Student: The target is the BH0641 protein from Halalkalibacterium halodurans.

Target sequence: MAKKKADLLLHPVRMRIIQAIMSKKPMSPLELLEVLQDVPQATLYRQIKVLEDADILRVVSTHKRRGALEKVYGIDQETLHIPDDELEHTTREEHVRYYLTYQANVLQEVEAYVMSRDPNHYKEDGFGYWQTPLHLTEQEQQEFAEKLVELVQTYAQNEPRSDRNTVTMATTFVPHIKGESS

Starting binder: SPRPPTRDERIVIAFFALLFELYVRGSVSREQALGLGRAFFDFFDPDEQRINAPYYEAFRRAVRERPQ

Structure prediction before any mutation:
Amino acid sequence: MAKKKADLLLHPVRMRIIQAIMSKKPMSPLELLEVLQDVPQATLYRQIKVLEDADILRVVSTHKRRGALEKVYGIDQETLHIPDDELEHTTREEHVRYYLTYQANVLQEVEAYVMSRDPNHYKEDGFGYWQTPLHLTEQEQQEFAEKLVELVQTYAQNEPRSDRNTVTMATTFVPHIKGESS
Amino acid sequence: SPRPPTRDERIVIAFFALLFELYVRGSVSREQALGLGRAFFDFFDPDEQRINAPYYEAFRRAVRERPQ
């Protein structure tokens, strides 16, 4: 059975590799070991290979280091998109598992931040979470999605810089089911 | 485990905690909770399974011991 892209992306170690490369752009395995120090080396190299074989990681350059060639990996954000035909064949239970994996990673990232940073800095750092309903026609939903993608891309394209902080934006859209009343 | 869990282990722990909460709330059946947990665990390689087995087994025990 062919491995689904969601199964490749929504794995604890692989999510951390992807997030590290998306944040620093691009990275070698040795640099990943320095950032992900709590991942055993053998595990890290196996997961890098899984991602490379699936064309999720792309070799963007090769460095010669201590007499050995070392690949430097990047990610095109488009490769993180799950195809519509895969979504059509994804079961309800798979969707719940994928979302739980996604939220577990977000929760861990929130916990790591909150436990390392004094609350007096949270607002200044841009840490926050909230929920709000959006009341949208079908047309307004399309317009909102287009504007949101454009806004996010404006800043996602920025290169890392010493005067830029990295902030993870994790977003969930949950449609409400109309006409459900008891 | 007597040592603190790694960050990857904490993600695994969080997954099972969230899944168990869905079970407790009645959002998924016992069979669904056990199946989801197995599917998540089965995607790990053997070394990862060995490391994370205690969290998976604790989850399975908790689901089996708590009636819905």

All structures and binding outcomes here are computed estimates, not measurements.

How does the binder with Arg10→Tyr compare with the start, our baseline?

Tutor: It is predicted to bind about equally. Neither version has a reliable pose, so contacts cannot explain this first-helix edit. The baseline stays.

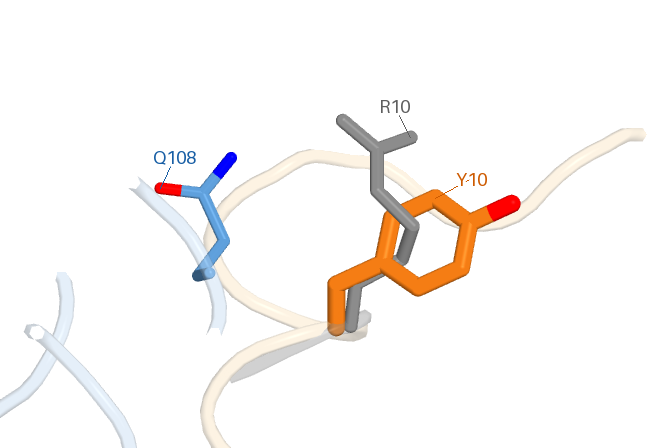
Arg10→Tyr near target Gln108, with the old side chain gray, the new one orange and target residues blue. Only one of the repeated predictions is pictured each time, with dashes for its possible hydrogen bonds; only those that persist from model to model count as bonds in the text.

Student: Suppose Phe15→Met + Ala39→Ile were present. Would the binder be poorer?

Tutor: Yes, poorer by prediction. The first helix loses an aromatic ring and the second gains bulk, but without a dependable pose the cause is unclear.

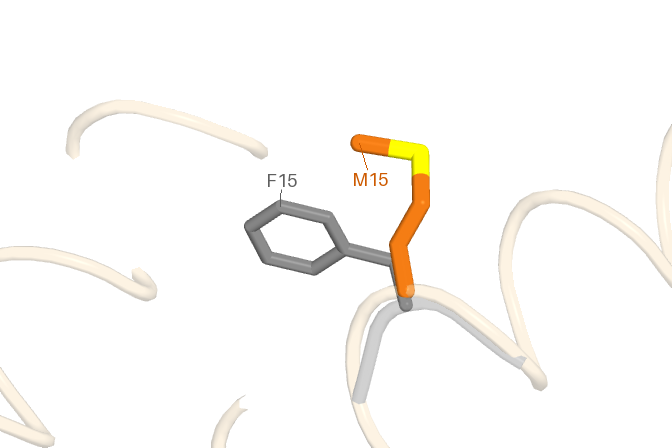
Phe15→Met, with the old binder overlaid on the new pose and no target residue close enough to draw.

Student: Does Ile11→Trp + Phe43→Arg compromise recognition of the target?

Tutor: No, predicted recognition is essentially unaffected. A large ring on the first helix and a positive charge on the second leave the placement uncertain. Neither is kept.

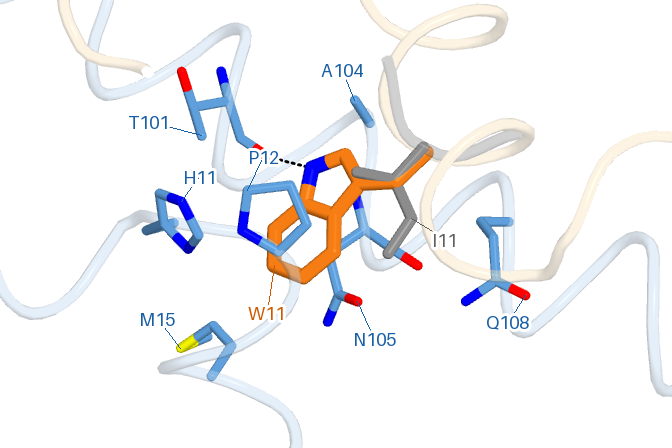
Ile11→Trp among target residues including His11, Pro12, Ala104 and Asn105.

Student: Is Phe15→Gln an improvement?

Tutor: No, a predicted regression. A polar amide may be a poor substitute for the hydrophobic ring, though there is no trustworthy pose to check.

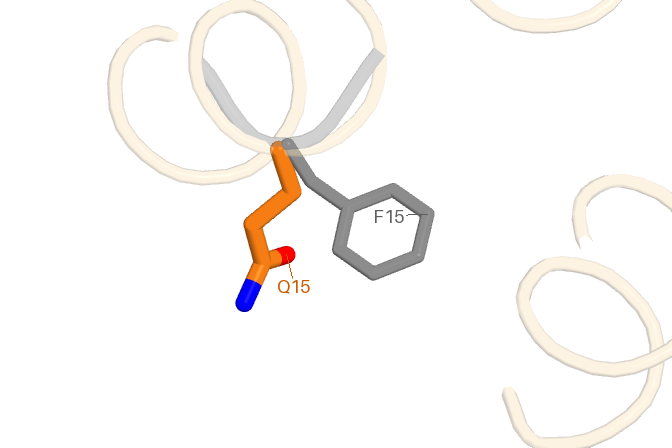
Phe15→Gln, with the old binder superimposed on the new pose and no target residue near enough to show.

Student: Will Arg7→Tyr + Gln32→Asn let the binder engage more strongly?

Tutor: No, about as strongly in the model. Removing a first-helix charge and shortening a second-helix amide leaves the pose unresolved. The start remains the baseline.

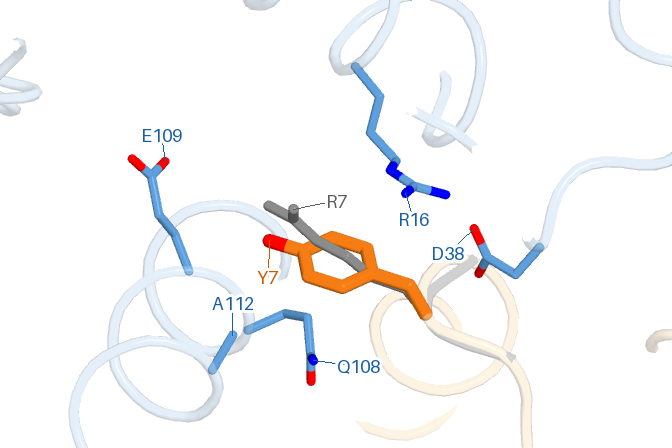
Arg7→Tyr near target Arg16, Asp38 and Gln108.

Student: Does Phe43→Asp help or hurt?

Tutor: It helps predicted binding and becomes the baseline. A well-defined pose appears, with Asp43 on the binder's second helix forming salt bridges to target Lys3 and Arg14. That positive patch plausibly suits a carboxylate better than phenylalanine or the earlier arginine.

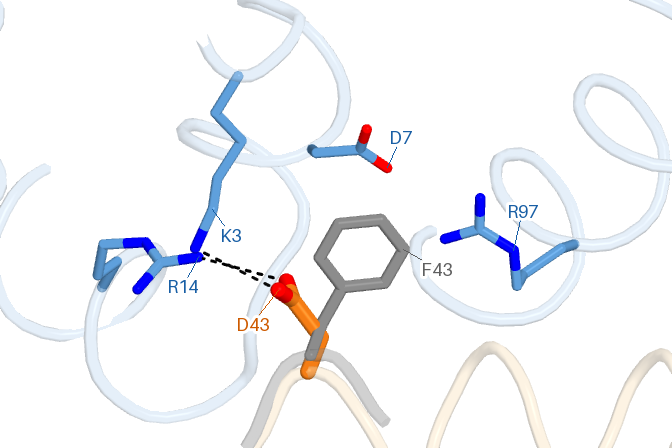
Phe43→Asp with target Lys3, Asp7, Arg14 and Arg97.

Student: How does the Phe15→Leu candidate bind compared with that baseline?

Tutor: More weakly, the prediction says. Binder Phe15 rests against target Arg97, Leu100 and Thr101, and with leucine the pose becomes uncertain. Alongside the methionine and glutamine candidates, this suggests the broad ring matters beyond being hydrophobic.

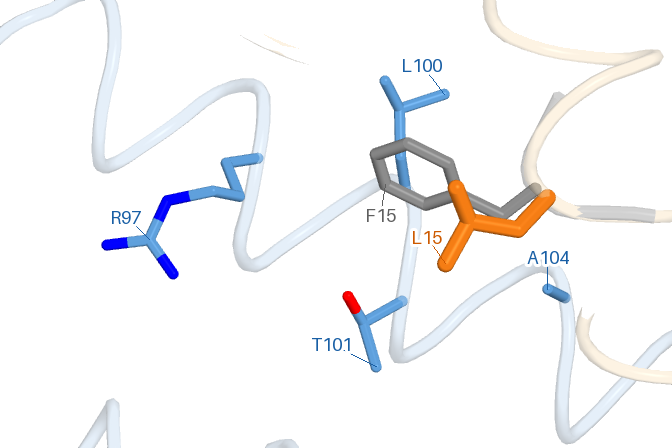
Phe15→Leu with target Arg97, Leu100, Thr101 and Ala104.

Student: Would Thr6→Val + Glu48→Asn make a poorer binder?

Tutor: Yes, a poorer one is expected. In the baseline, binder loop residue Thr6 touches target Asp38, while third-helix Glu48 hydrogen-bonds to target His11 and Gln47 and meets Thr43. The candidate has no reliable pose. Asparagine may be too short for those bonds, but either edit could be responsible.

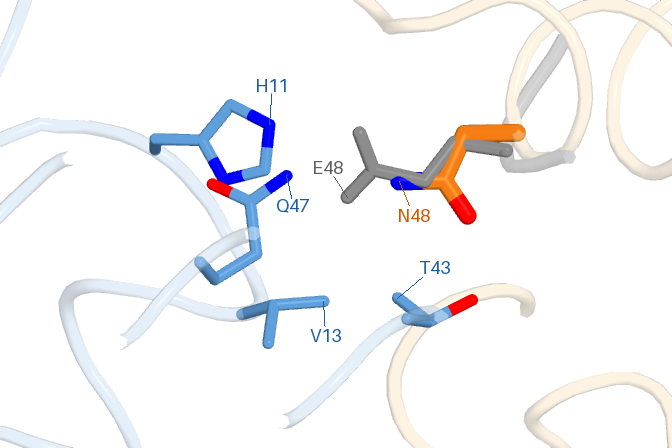
Glu48→Asn with target His11, Val13, Thr43 and Gln47.

Student: Does Asp8→Thr + Leu18→Gln compromise recognition?

Tutor: No, predicted recognition improves greatly, and both first-helix edits join the baseline. Binder Asp8 contacts target Val13 and salt-bridges Arg16; threonine instead hydrogen-bonds to target Arg16 and Asp38, with a backbone bond to Asp38 too. Binder Leu18 lies against target Gln103 and Ala104; glutamine lies against Leu100 and Gln103 and hydrogen-bonds to the latter.

Elsewhere, binder Gln32 and Asp45 gain hydrogen bonds to target Glu93 and Thr43, respectively. Neutral polar groups seem to suit both edited sites, but neither edit can take sole credit.

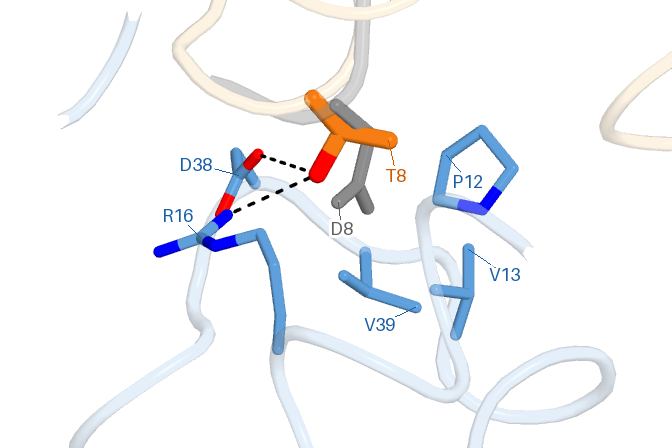
Asp8→Thr near target Val13, Arg16 and Asp38.

Student: Does Arg10→His + Asp45→Ser represent an improvement?

Tutor: No, a computed step backward. Binder Arg10 loses its salt bridge to target Glu111. Binder loop residue Asp45 loses its bridge to target Arg46 and hydrogen bond to Thr43. Both replacements only graze the target, and binder Asp47 also loses its bridge to Arg46. Reduced charge pairing is a likely cause.

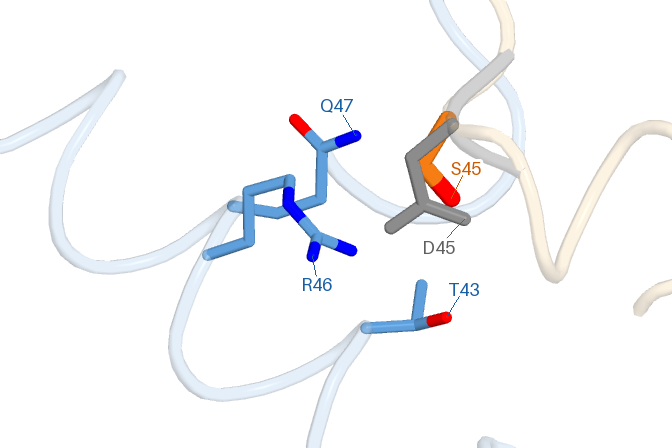
Asp45→Ser with target Thr43, Arg46 and Gln47.

Student: Will Arg7→Leu + Asp43→Gly strengthen engagement?

Tutor: No, modelled engagement weakens. Leucine still touches target Arg16 without the like charge, but loses target Gln108. Glycine gives up the bridges to target Lys3 and Arg14 and may loosen the helix. I suspect the glycine, though it is not tested alone.

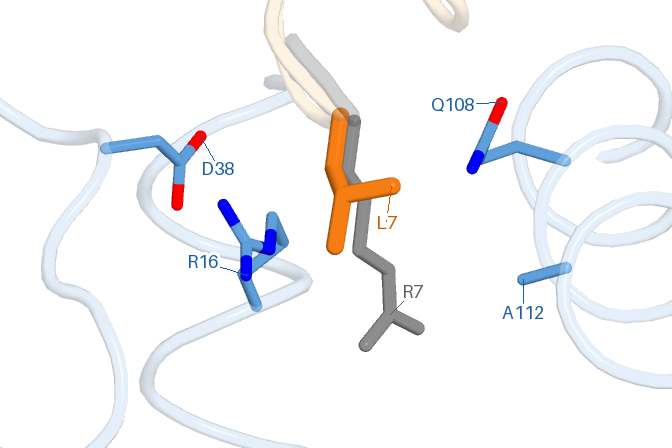
Arg7→Leu with target Arg16, Asp38, Gln108 and Ala112.

Student: Does Arg7→Pro + Phe40→Thr help or hurt?

Tutor: Neither, by prediction, so the baseline holds. Proline leaves target Arg16 and sits against Asp38 and Gln108. On the binder's second helix, Phe40 covers target Pro12 and Thr101, whereas threonine just brushes Arg97. Binder Val12 now reaches target Pro12, perhaps compensating. Binder Arg10 also loses its bridge to target Glu111, so that pair may be dispensable.

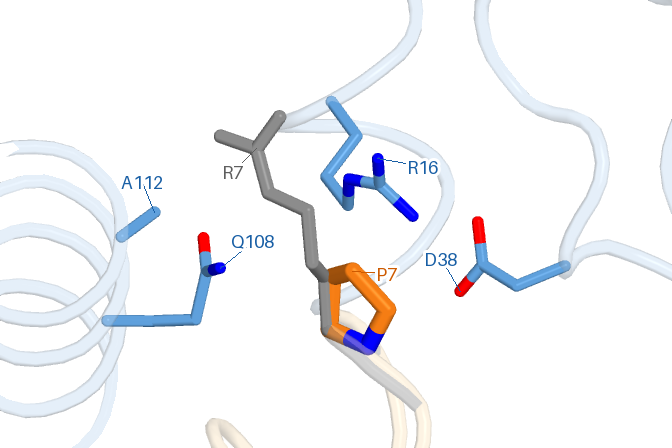
Arg7→Pro with target Arg16, Asp38, Gln108 and Ala112.

Student: How does Leu19→Val compare with the baseline?

Tutor: It is expected to bind much the same and is not kept. The shorter first-helix side chain nearly loses target Leu100, while binder Leu36 gains contact with target Val96. Close packing at binder position 19 seems optional.

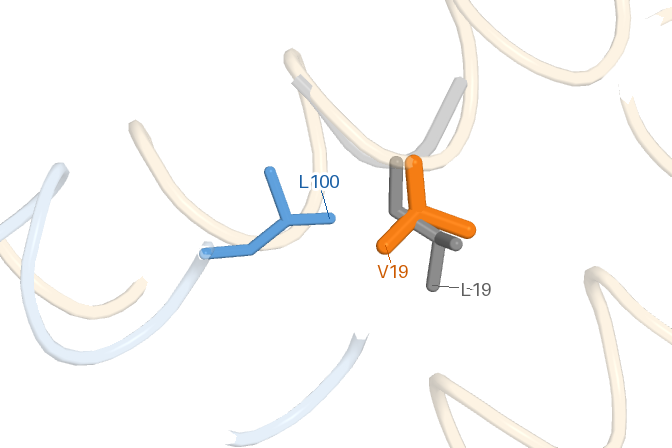
Leu19→Val beside target Leu100.

Student: Suppose it were Leu19→Phe. Would that be a poorer binder?

Tutor: Yes, far poorer in the prediction. Like leucine, the ring touches target Leu100, but its neighbors shift. Binder Ile11 loses target Ala104 and Asn105, and binder Phe15 trades target Arg97 for Pro12 and Ala104. The extra bulk may disturb how the helix sits.

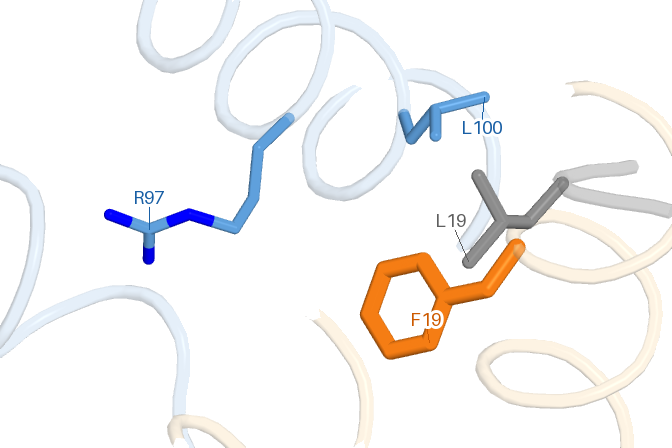
Leu19→Phe with target Arg97 and Leu100.

Student: Does Gln18→Thr + Phe40→Thr compromise recognition?

Tutor: Yes, predicted recognition suffers badly. Binder Thr18 keeps target Leu100 but loses Gln103 and its hydrogen bond, while binder Thr40 again gives up target Pro12 and Thr101. Since Phe40→Thr is tolerated alongside Arg7→Pro, suspicion falls on position 18, although that proline could be masking a cost.

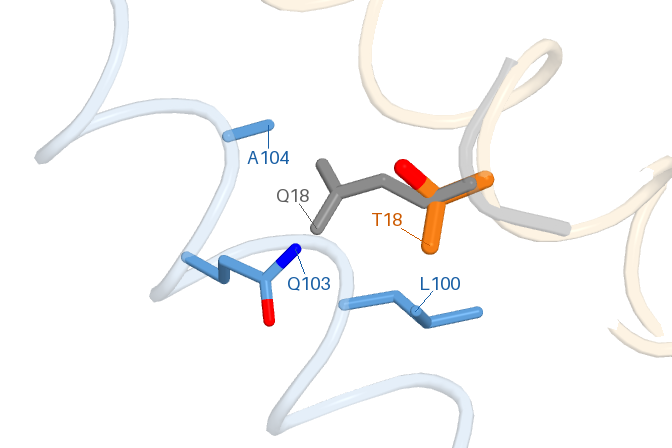
Gln18→Thr with target Leu100, Gln103 and Ala104.

Student: Is Leu36→Ile + Arg60→Gln an improvement?

Tutor: Yes, a predicted improvement, and both edits enter the baseline. On the second helix, isoleucine keeps leucine's contacts with target Glu93 and Arg97 and adds Val96. Binder Phe40 also gains target Arg97. Third-helix position 60 makes no lasting target contact either way. Snugger packing is plausible, but an indirect effect of removing the charge is possible too.

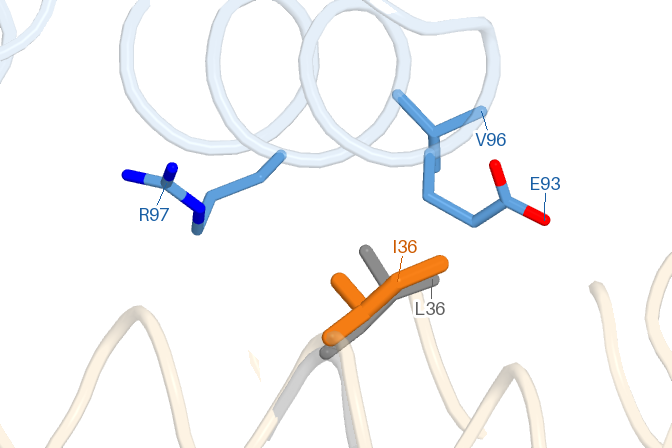
Leu36→Ile with target Glu93, Val96 and Arg97.

Student: Will Arg7→Asp + Thr8→Arg let it engage more strongly?

Tutor: No, less strongly, as modelled. Aspartate removes the like charge beside target Arg16 and bonds to Gln108 and, through backbone, Asp38, but puts two acids close together. Arginine keeps backbone bonding with target Asp38 and reaches Val39 and Pro40, yet loses threonine's bond to Arg16. Binder Phe40 and Asp45 also lose target Thr101 and Thr43, respectively. These costs apparently outweigh the gains.

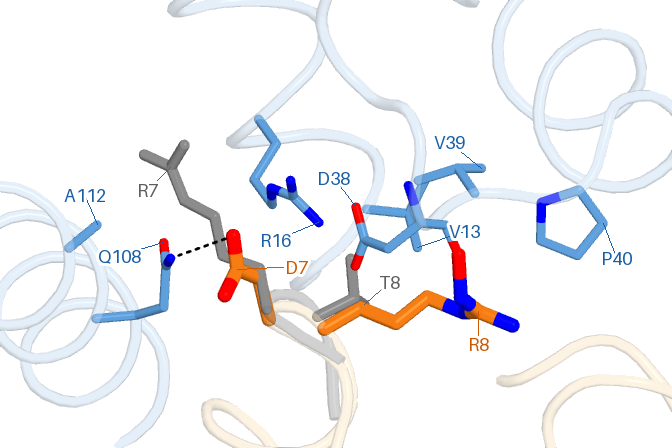
Arg7→Asp + Thr8→Arg near target Arg16, Asp38, Val39, Pro40 and Gln108.

Student: Which candidate ranks best overall?

Tutor: The one carrying Asp8→Thr + Leu18→Gln + Leu36→Ile + Phe43→Asp + Arg60→Gln. It is predicted to bind far better than the start, with a confidently modelled interface.

Final binder: SPRPPTRTERIVIAFFAQLFELYVRGSVSREQALGIGRAFFDDFDPDEQRINAPYYEAFQRAVRERPQ

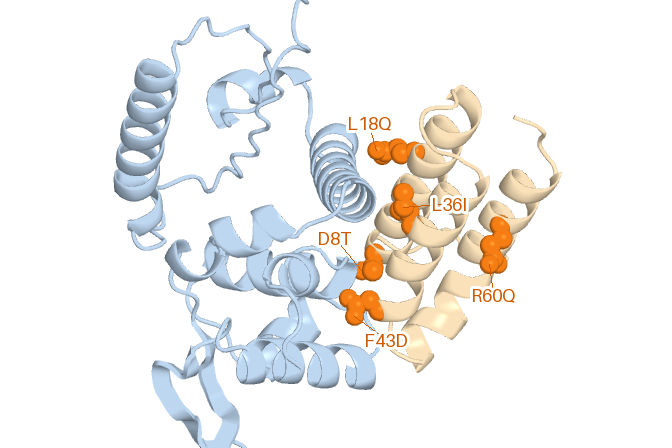
The final complex, with the target pale blue, the binder pale orange and side chains that differ from the start as orange spheres.

Student: What does this target want from a binder?

Tutor: The predictions favor a hydrophobic center, with binder Ile11, Phe15, Ile36 and Phe40 covering target Pro12 and the helix face from Glu93 to Gln108. Around it, they favor acids: binder Asp43 facing target Lys3 and Arg14, the best-isolated gain, and binder Asp45 and Asp47 facing target Arg46. Paired edits also support neutral hydrogen bonders, with binder Thr8 meeting target Arg16 and Asp38, and binder Gln18 reaching target Gln103.

On the binder, they argue against removing the ring at 15, placing a bulky aromatic at 19 where leucine or valine suffices, and, less certainly, shortening Gln18 or stripping the acids at 43, 45 and 48.